# Side-chain swaps in a minibinder against a YgjP-like metallopeptidase domain

An exposed loop tryptophan was the most distinctive residue of a site otherwise dominated by arginines and short β-strands. The site belonged to a YgjP-like metallopeptidase domain-containing protein from an unclassified Syntrophus, and the binder was a 73-residue helical minibinder. All structures and binding outcomes described here were computed, and none was measured.

Target sequence: MIKKCEAVARAPLAVRPDTIELPALGESWRIDYLPTNTRRVGVMMEQPGRLTVYGAVADHGACLAVLKRWLKRRTREELVPWLAMLAGQGGFTFNEVLVRGQKTRWASCSSKGTISLSYKLLFLERHLVRYVLLHELCHTVCMNHSPRFWTLLSRYEPECRAIRRRMRGDWRRVPVWVEDTGN

Starting binder: QMSIEEQIDAAAKEIIENRDSMSPDELRELVARLNRLLEELERREREQDEAEAAMMAEYGENNAGFYDFFADQ

The binder's first helix lay against the target's L34, M44 and Y54. Its long second helix ran from the target's T38 loop, past the basic R40, R69, K72 and R76, to the strand carrying L98. A short third helix and a tail reached the tryptophan, the target's W106. At each step a script made one or more swaps in the reference, the best design up to that point.

## Step 1: A to M at position 71

Swapping A to M at position 71 left predicted binding essentially unchanged. In the binder's tail, alanine had only grazed the target's W171, whereas methionine rested on the target's T104. Binder F69 also lost contact with the target's W106, so one contact may have offset another. The swap was not kept.

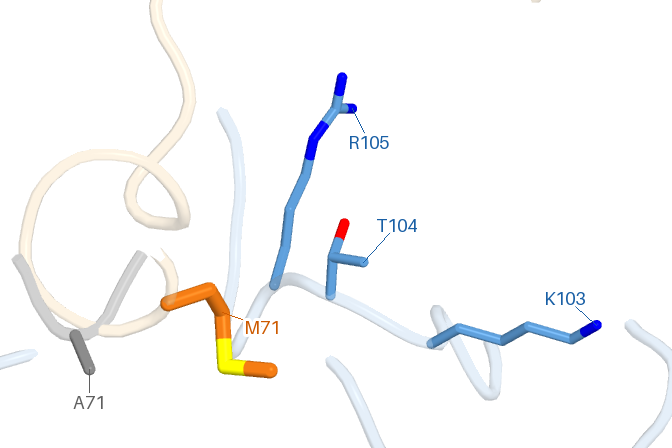
A to M at position 71 near the target's K103, T104 and R105, with the old binder superposed on the new pose (old side chain gray, new orange, target residues blue). Here and below, any dashes link polar atoms that lie close in one sampled model; only those that persist from model to model count as bonds in the text.

## Step 2: L to G at position 38, F to I at position 66, Y to W at position 67

These swaps together brought a large predicted loss and were discarded. No reliable pose emerged. In the reference, binder L38 had lain against the target's R40, while F66 met the target's S108 and S110, and Y67 the target's H139, M143 and N144. Glycine removes a packing side chain and tends to destabilize helices, a plausible cause, although no swap was isolated.

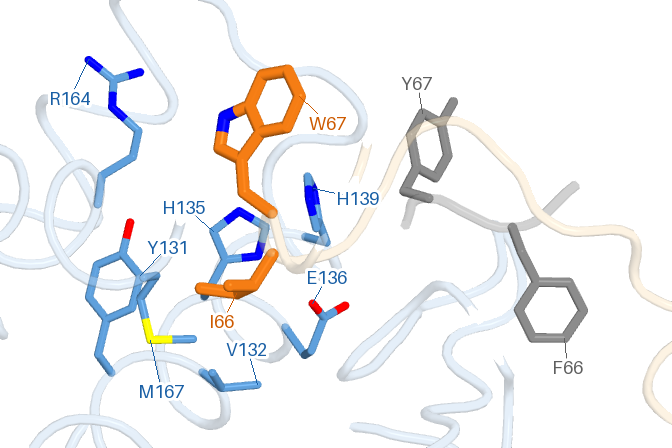
F to I at position 66 and Y to W at position 67, overlaid on the earlier pose near the target's Y131, H135 and H139.

## Step 3: F to E at position 70

The predicted effect of F to E at position 70 was neutral, and the reference stood. The tail phenylalanine had brushed the target's T104 and R105, and glutamate was similarly distant from T104 and W171. Neither side chain appeared to contribute much.

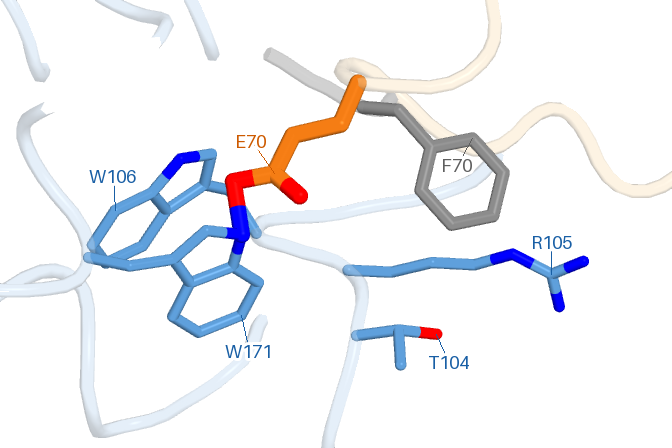
F to E at position 70 beside the target's T104, R105, W106 and W171.

## Step 4: Q to A at position 73

Changing Q to A at position 73 made no appreciable difference to the prediction and was not retained. The binder's terminal glutamine had scarcely reached the target's R164, and alanine made no consistent contact, so there was probably little to lose.

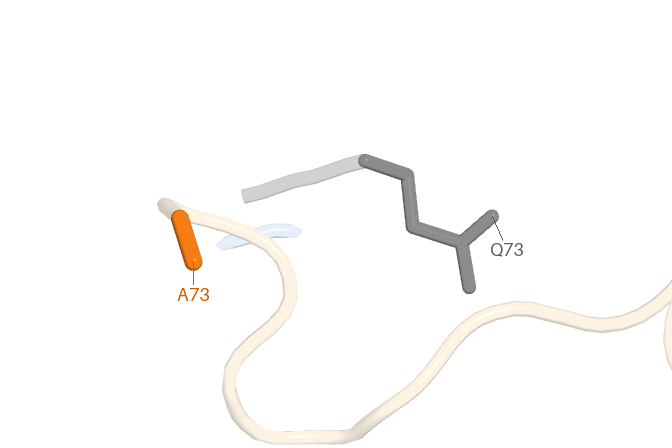
Q to A at position 73, with the old binder superposed on the new pose and no target residue near enough to draw.

## Step 5: E to R at position 42, E to D at position 52, Y to Q at position 67

The combination was predicted to bind about as well as the reference, which remained in place. At binder position 42, salt bridges to the target's R40 and R69 gave way to an arginine lying against the like-charged R69. Binder D52 preserved the glutamate's contacts with the target's R76 and L98. Binder Q67 gave up the tyrosine's packing and hydrogen bonds around the target's C109, H139 and M143. Either the lost interactions mattered little or the swaps compensated for one another.

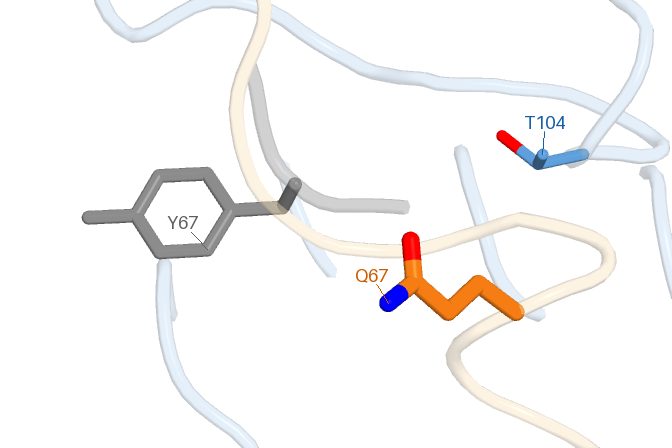
Y to Q at position 67 near the target's T104, with the old binder superposed on the new pose.

## Step 6: L to Q at position 34, F to N at position 69, A to E at position 71

A predicted loss followed these swaps, and they were dropped. Binder L34, in the second helix, had packed against the target's T38 and Y54, whereas glutamine offered a hydrogen bond to Y54. Binder F69 had nestled among the target's W106, Y131, V132, H135 and M167, but asparagine only skimmed W106. Binder E71 found no stable partner. Reduced nonpolar contact was a likely cause, though it could not be assigned to one position.

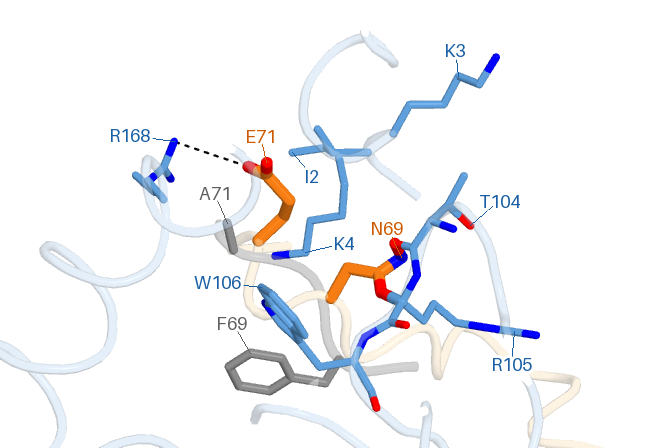
F to N at position 69 and A to E at position 71 near the target's T104, R105 and W106.

## Step 7: E to D at position 52

On its own, E to D at position 52 gave a predicted gain and became the reference. In the second helix, glutamate had formed a salt bridge with the target's R76 and touched L98. Aspartate lost the bridge in this model and lay against the target's L98 and R100. The shorter acid may have seated the helix better on that strand, a benefit possibly masked by the other swaps in step 5.

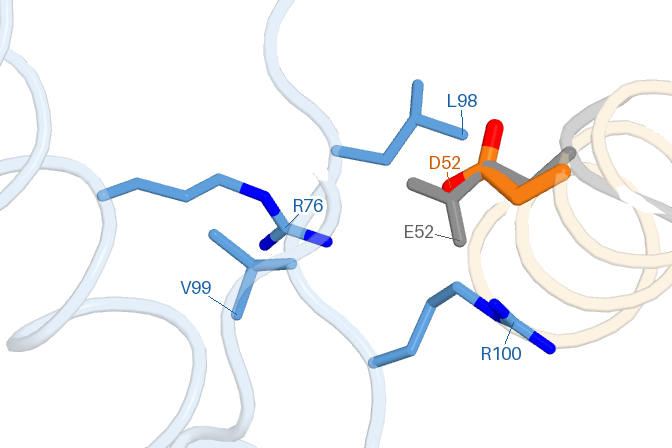
E to D at position 52 among the target's R76, L98, V99 and R100.

## Step 8: D to H at position 68

With D to H at position 68, predicted binding held level, and the swap was set aside. In the new reference, this third-helix aspartate was only marginally near the target's H145. Histidine lay along the target's R105 and hydrogen-bonded to it. The contacts did not explain why this brought no benefit.

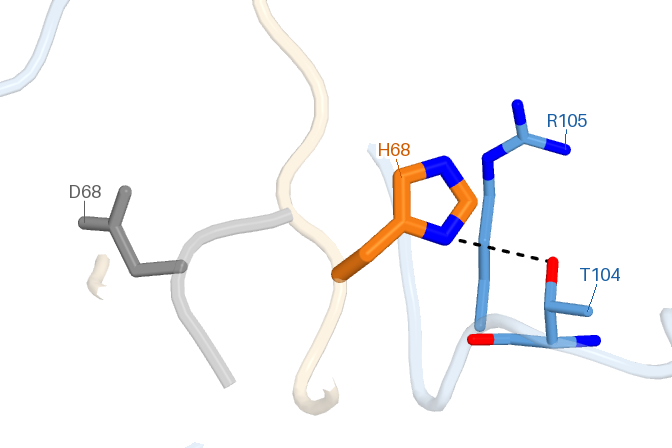
D to H at position 68 beside the target's T104 and R105, with the old binder superposed on the new pose.

## Step 9: M to G at position 56, Y to A at position 59, F to S at position 66

The predicted effect of these swaps was negative, so the reference was unchanged. Binder M56 had covered the target's L98, R100, T114 and S116, which glycine largely vacated. Binder Y59 had spanned the target's S110, K112 and T114, while alanine reached only T114. Binder S66 lost the phenylalanine's contacts, which in this reference were with the target's W106, Y131, V132 and H135. The combined loss of bulk probably left the surfaces poorly matched.

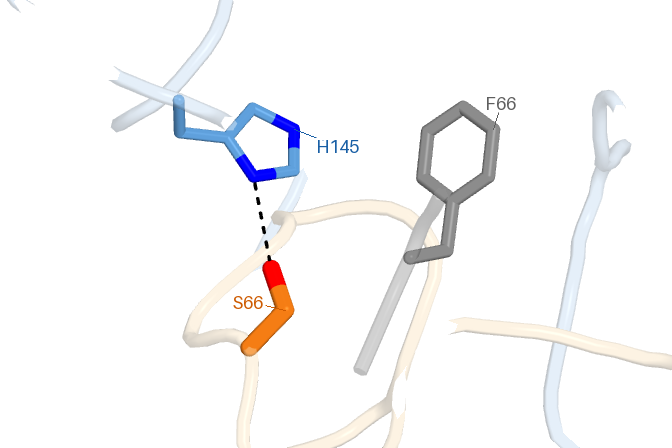
F to S at position 66 near the target's H145, with the old binder superposed on the new pose.

## Step 10: F to Y at position 69

Swapping F to Y at position 69 produced neither a predicted gain nor a loss, and was not adopted. Phenylalanine had rested on the target's W106 and M167, and tyrosine settled on T104 instead. The indifference to this move suggested that the tail had no single preferred seat.

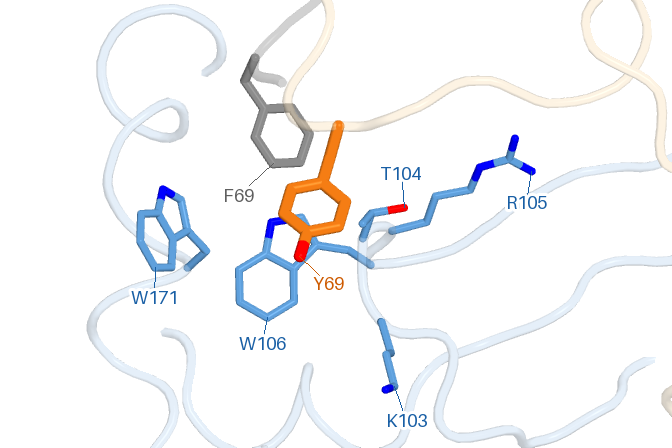
F to Y at position 69 near the target's T104, R105 and W106, with the old binder superposed on the new pose.

## Step 11: M to A at position 55

Replacing M with A at position 55 caused a predicted loss and was rejected. From the second helix, methionine had reached across the target's E96 and L98, whereas alanine hardly met L98. Binder Y59 also lost touch with the target's T114. Because this swap was made alone, it suggested that a long nonpolar side chain was needed to cover the strand.

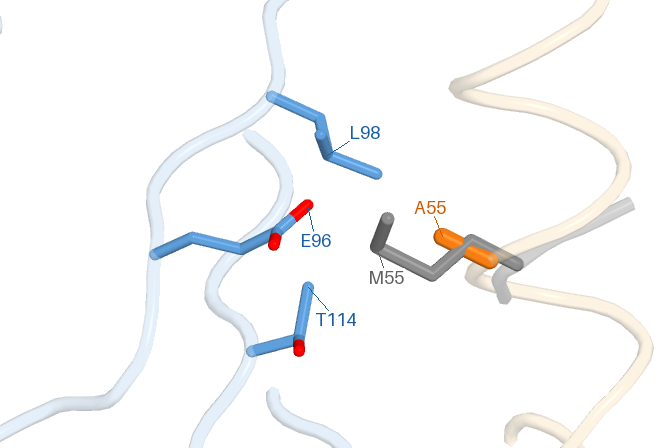
M to A at position 55 facing the target's E96, L98 and T114.

## Step 12: E to L at position 5

For E to L at position 5 the predicted effect was positive, and the variant became the reference. This first-helix glutamate had lacked a consistent partner, while leucine packed against the target's R73. Binder E45 also formed salt bridges with the target's R69 and R73, and binder D9 regained contact with the target's M44. Arginine has a nonpolar stalk beneath its charged tip, so leucine may have steadied the stalk while leaving the tip free for E45.

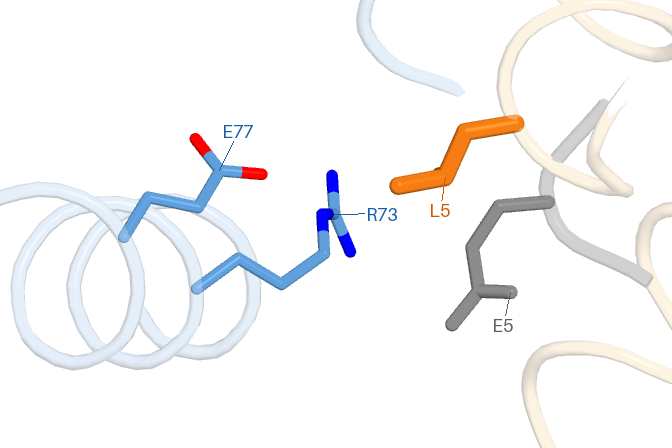
E to L at position 5 next to the target's R73 and E77.

## Step 13: L to Y at position 34, L to Q at position 41, F to Y at position 70

Together these swaps led to a large predicted loss and were abandoned. The variant could not be placed with confidence. Beforehand, binder L34 had sat against the target's T38 and Y54, L41 had been just within reach of the target's R73, and F70 had touched the target's W171. Tyrosine might have crowded position 34, and glutamine might have loosened the binder's own helix packing, but the causes could not be separated.

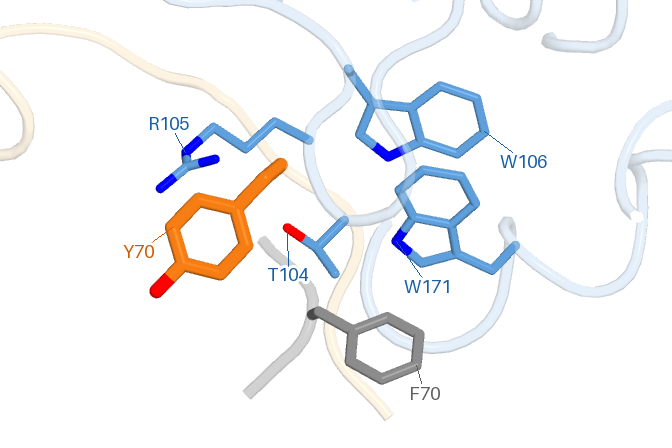
F to Y at position 70, overlaid on the earlier pose near the target's T104, W106 and W171.

## Step 14: I to Q at position 16, M to S at position 55, F to D at position 66

The predicted effect of this set was strongly negative, and it was not carried forward. No trustworthy pose remained. Polar side chains had replaced binder I16 on the target's L34 and Y54, binder M55 on E96 and L98, and binder F66 on S108. Shortening position 55 had already been unfavorable in step 11 and probably contributed, but the other swaps may have deepened the loss.

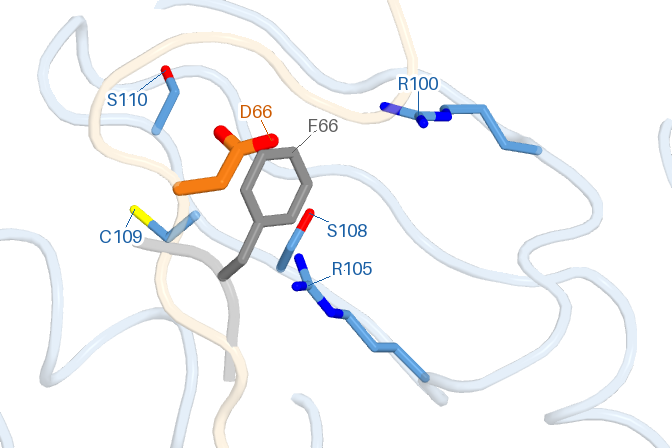
F to D at position 66 near the target's R100, R105, S108 and S110.

## Step 15: E to Q at position 42, E to Q at position 45, Q to W at position 48

A large predicted loss ruled out this combination too, again without a dependable pose. Binder E42 had paired with the target's R40, binder E45 with R69 and R73, and binder Q48 had lain against R76. Glutamine cannot form those salt bridges, and tryptophan adds considerable bulk. Since a charge reversal at position 42 had been tolerated in step 5, positions 45 and 48 were the likelier causes.

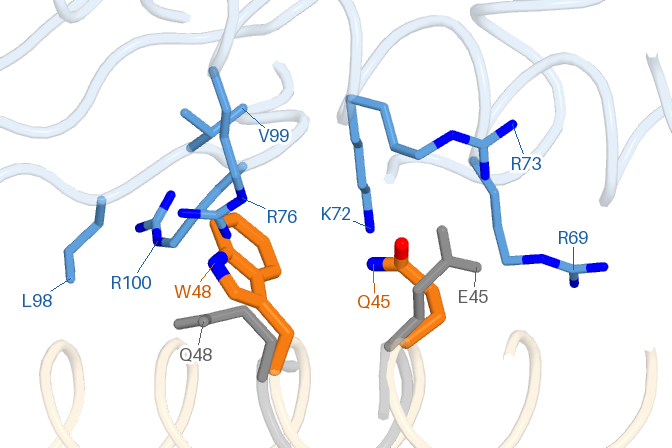
E to Q at position 45 and Q to W at position 48, overlaid on the earlier pose near the target's R69, K72, R73 and R76.

## Step 16: M to A at position 56, Y to W at position 59, F to W at position 66

These swaps yielded a predicted gain and were kept. Binder A56 still touched the target's R100, and binder W59 lay on the target's K112 as tyrosine had. Binder W66 left the target's S108 and only brushed R105. Elsewhere, binder D52 gained a hydrogen bond to the backbone of the target's V99, and binder E42 packed on the target's R69. Unlike the swaps in step 9, these retained aromatic rings and avoided glycine. Alanine may have let the helix settle closer to the strand, but no swap could be credited individually.

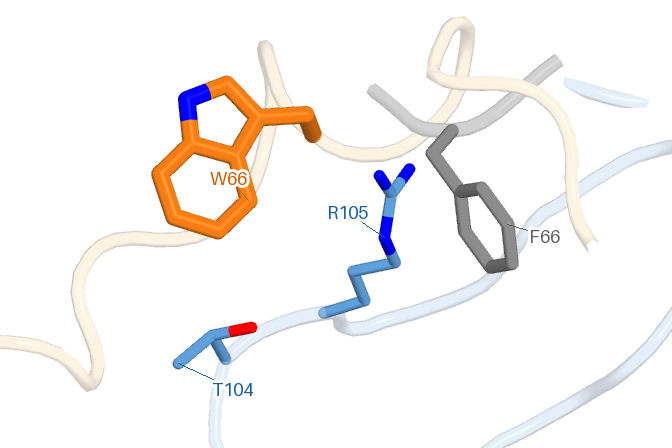
F to W at position 66 near the target's T104 and R105, with the old binder superposed on the new pose.

## The resulting design

The best design came from step 16 and carried E to L at position 5, E to D at position 52, M to A at position 56, Y to W at position 59 and F to W at position 66. It showed a large predicted gain over the starting binder, with a confidently modelled interface.

Final binder: QMSILEQIDAAAKEIIENRDSMSPDELRELVARLNRLLEELERREREQDEADAAMAAEWGENNAGWYDFFADQ

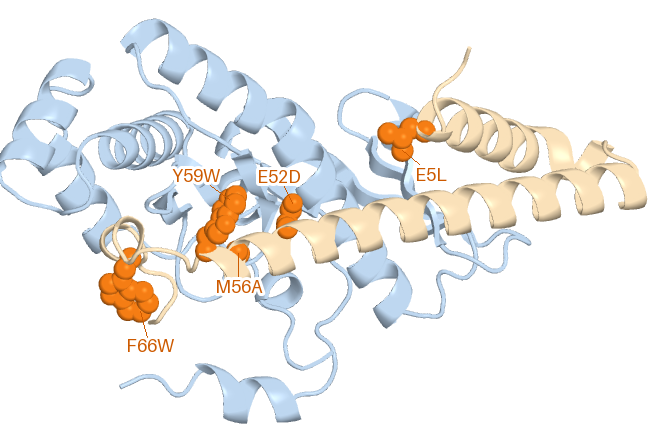
The whole final complex, with the target pale blue, the binder pale orange and the side chains that differ from the start as orange spheres.

## What the predictions favored at this target

The predictions favored an interface carried by the binder's first two helices. Single swaps gave the firmest evidence: leucine at position 5 against the target's R73, a long nonpolar side chain at position 55 over the target's L98, and a short acid at position 52. In the final model, that acid both paired with the target's R76 and hydrogen-bonded to the V99 backbone.

Grouped swaps and the final contacts supported the rest less directly. Binder positions 16, 34 and 38 suited aliphatic side chains against the target's L34, T38 and R40 respectively. Acids at binder positions 39, 42, 45 and 49 matched the target's R40, R69, R73 and K72, although position 42 appeared negotiable. Alanine sufficed at position 56 alongside aromatic residues at 59 and 66. The tail shifted between models, and no single swap from position 68 onward appreciably changed the prediction.

The predictions argued most clearly against shortening position 55. With less certainty, they also disfavored glycine in the long helix, polar replacements at positions 16 and 34, tyrosine at 34, and neutralizing the central acids while adding bulk at position 48.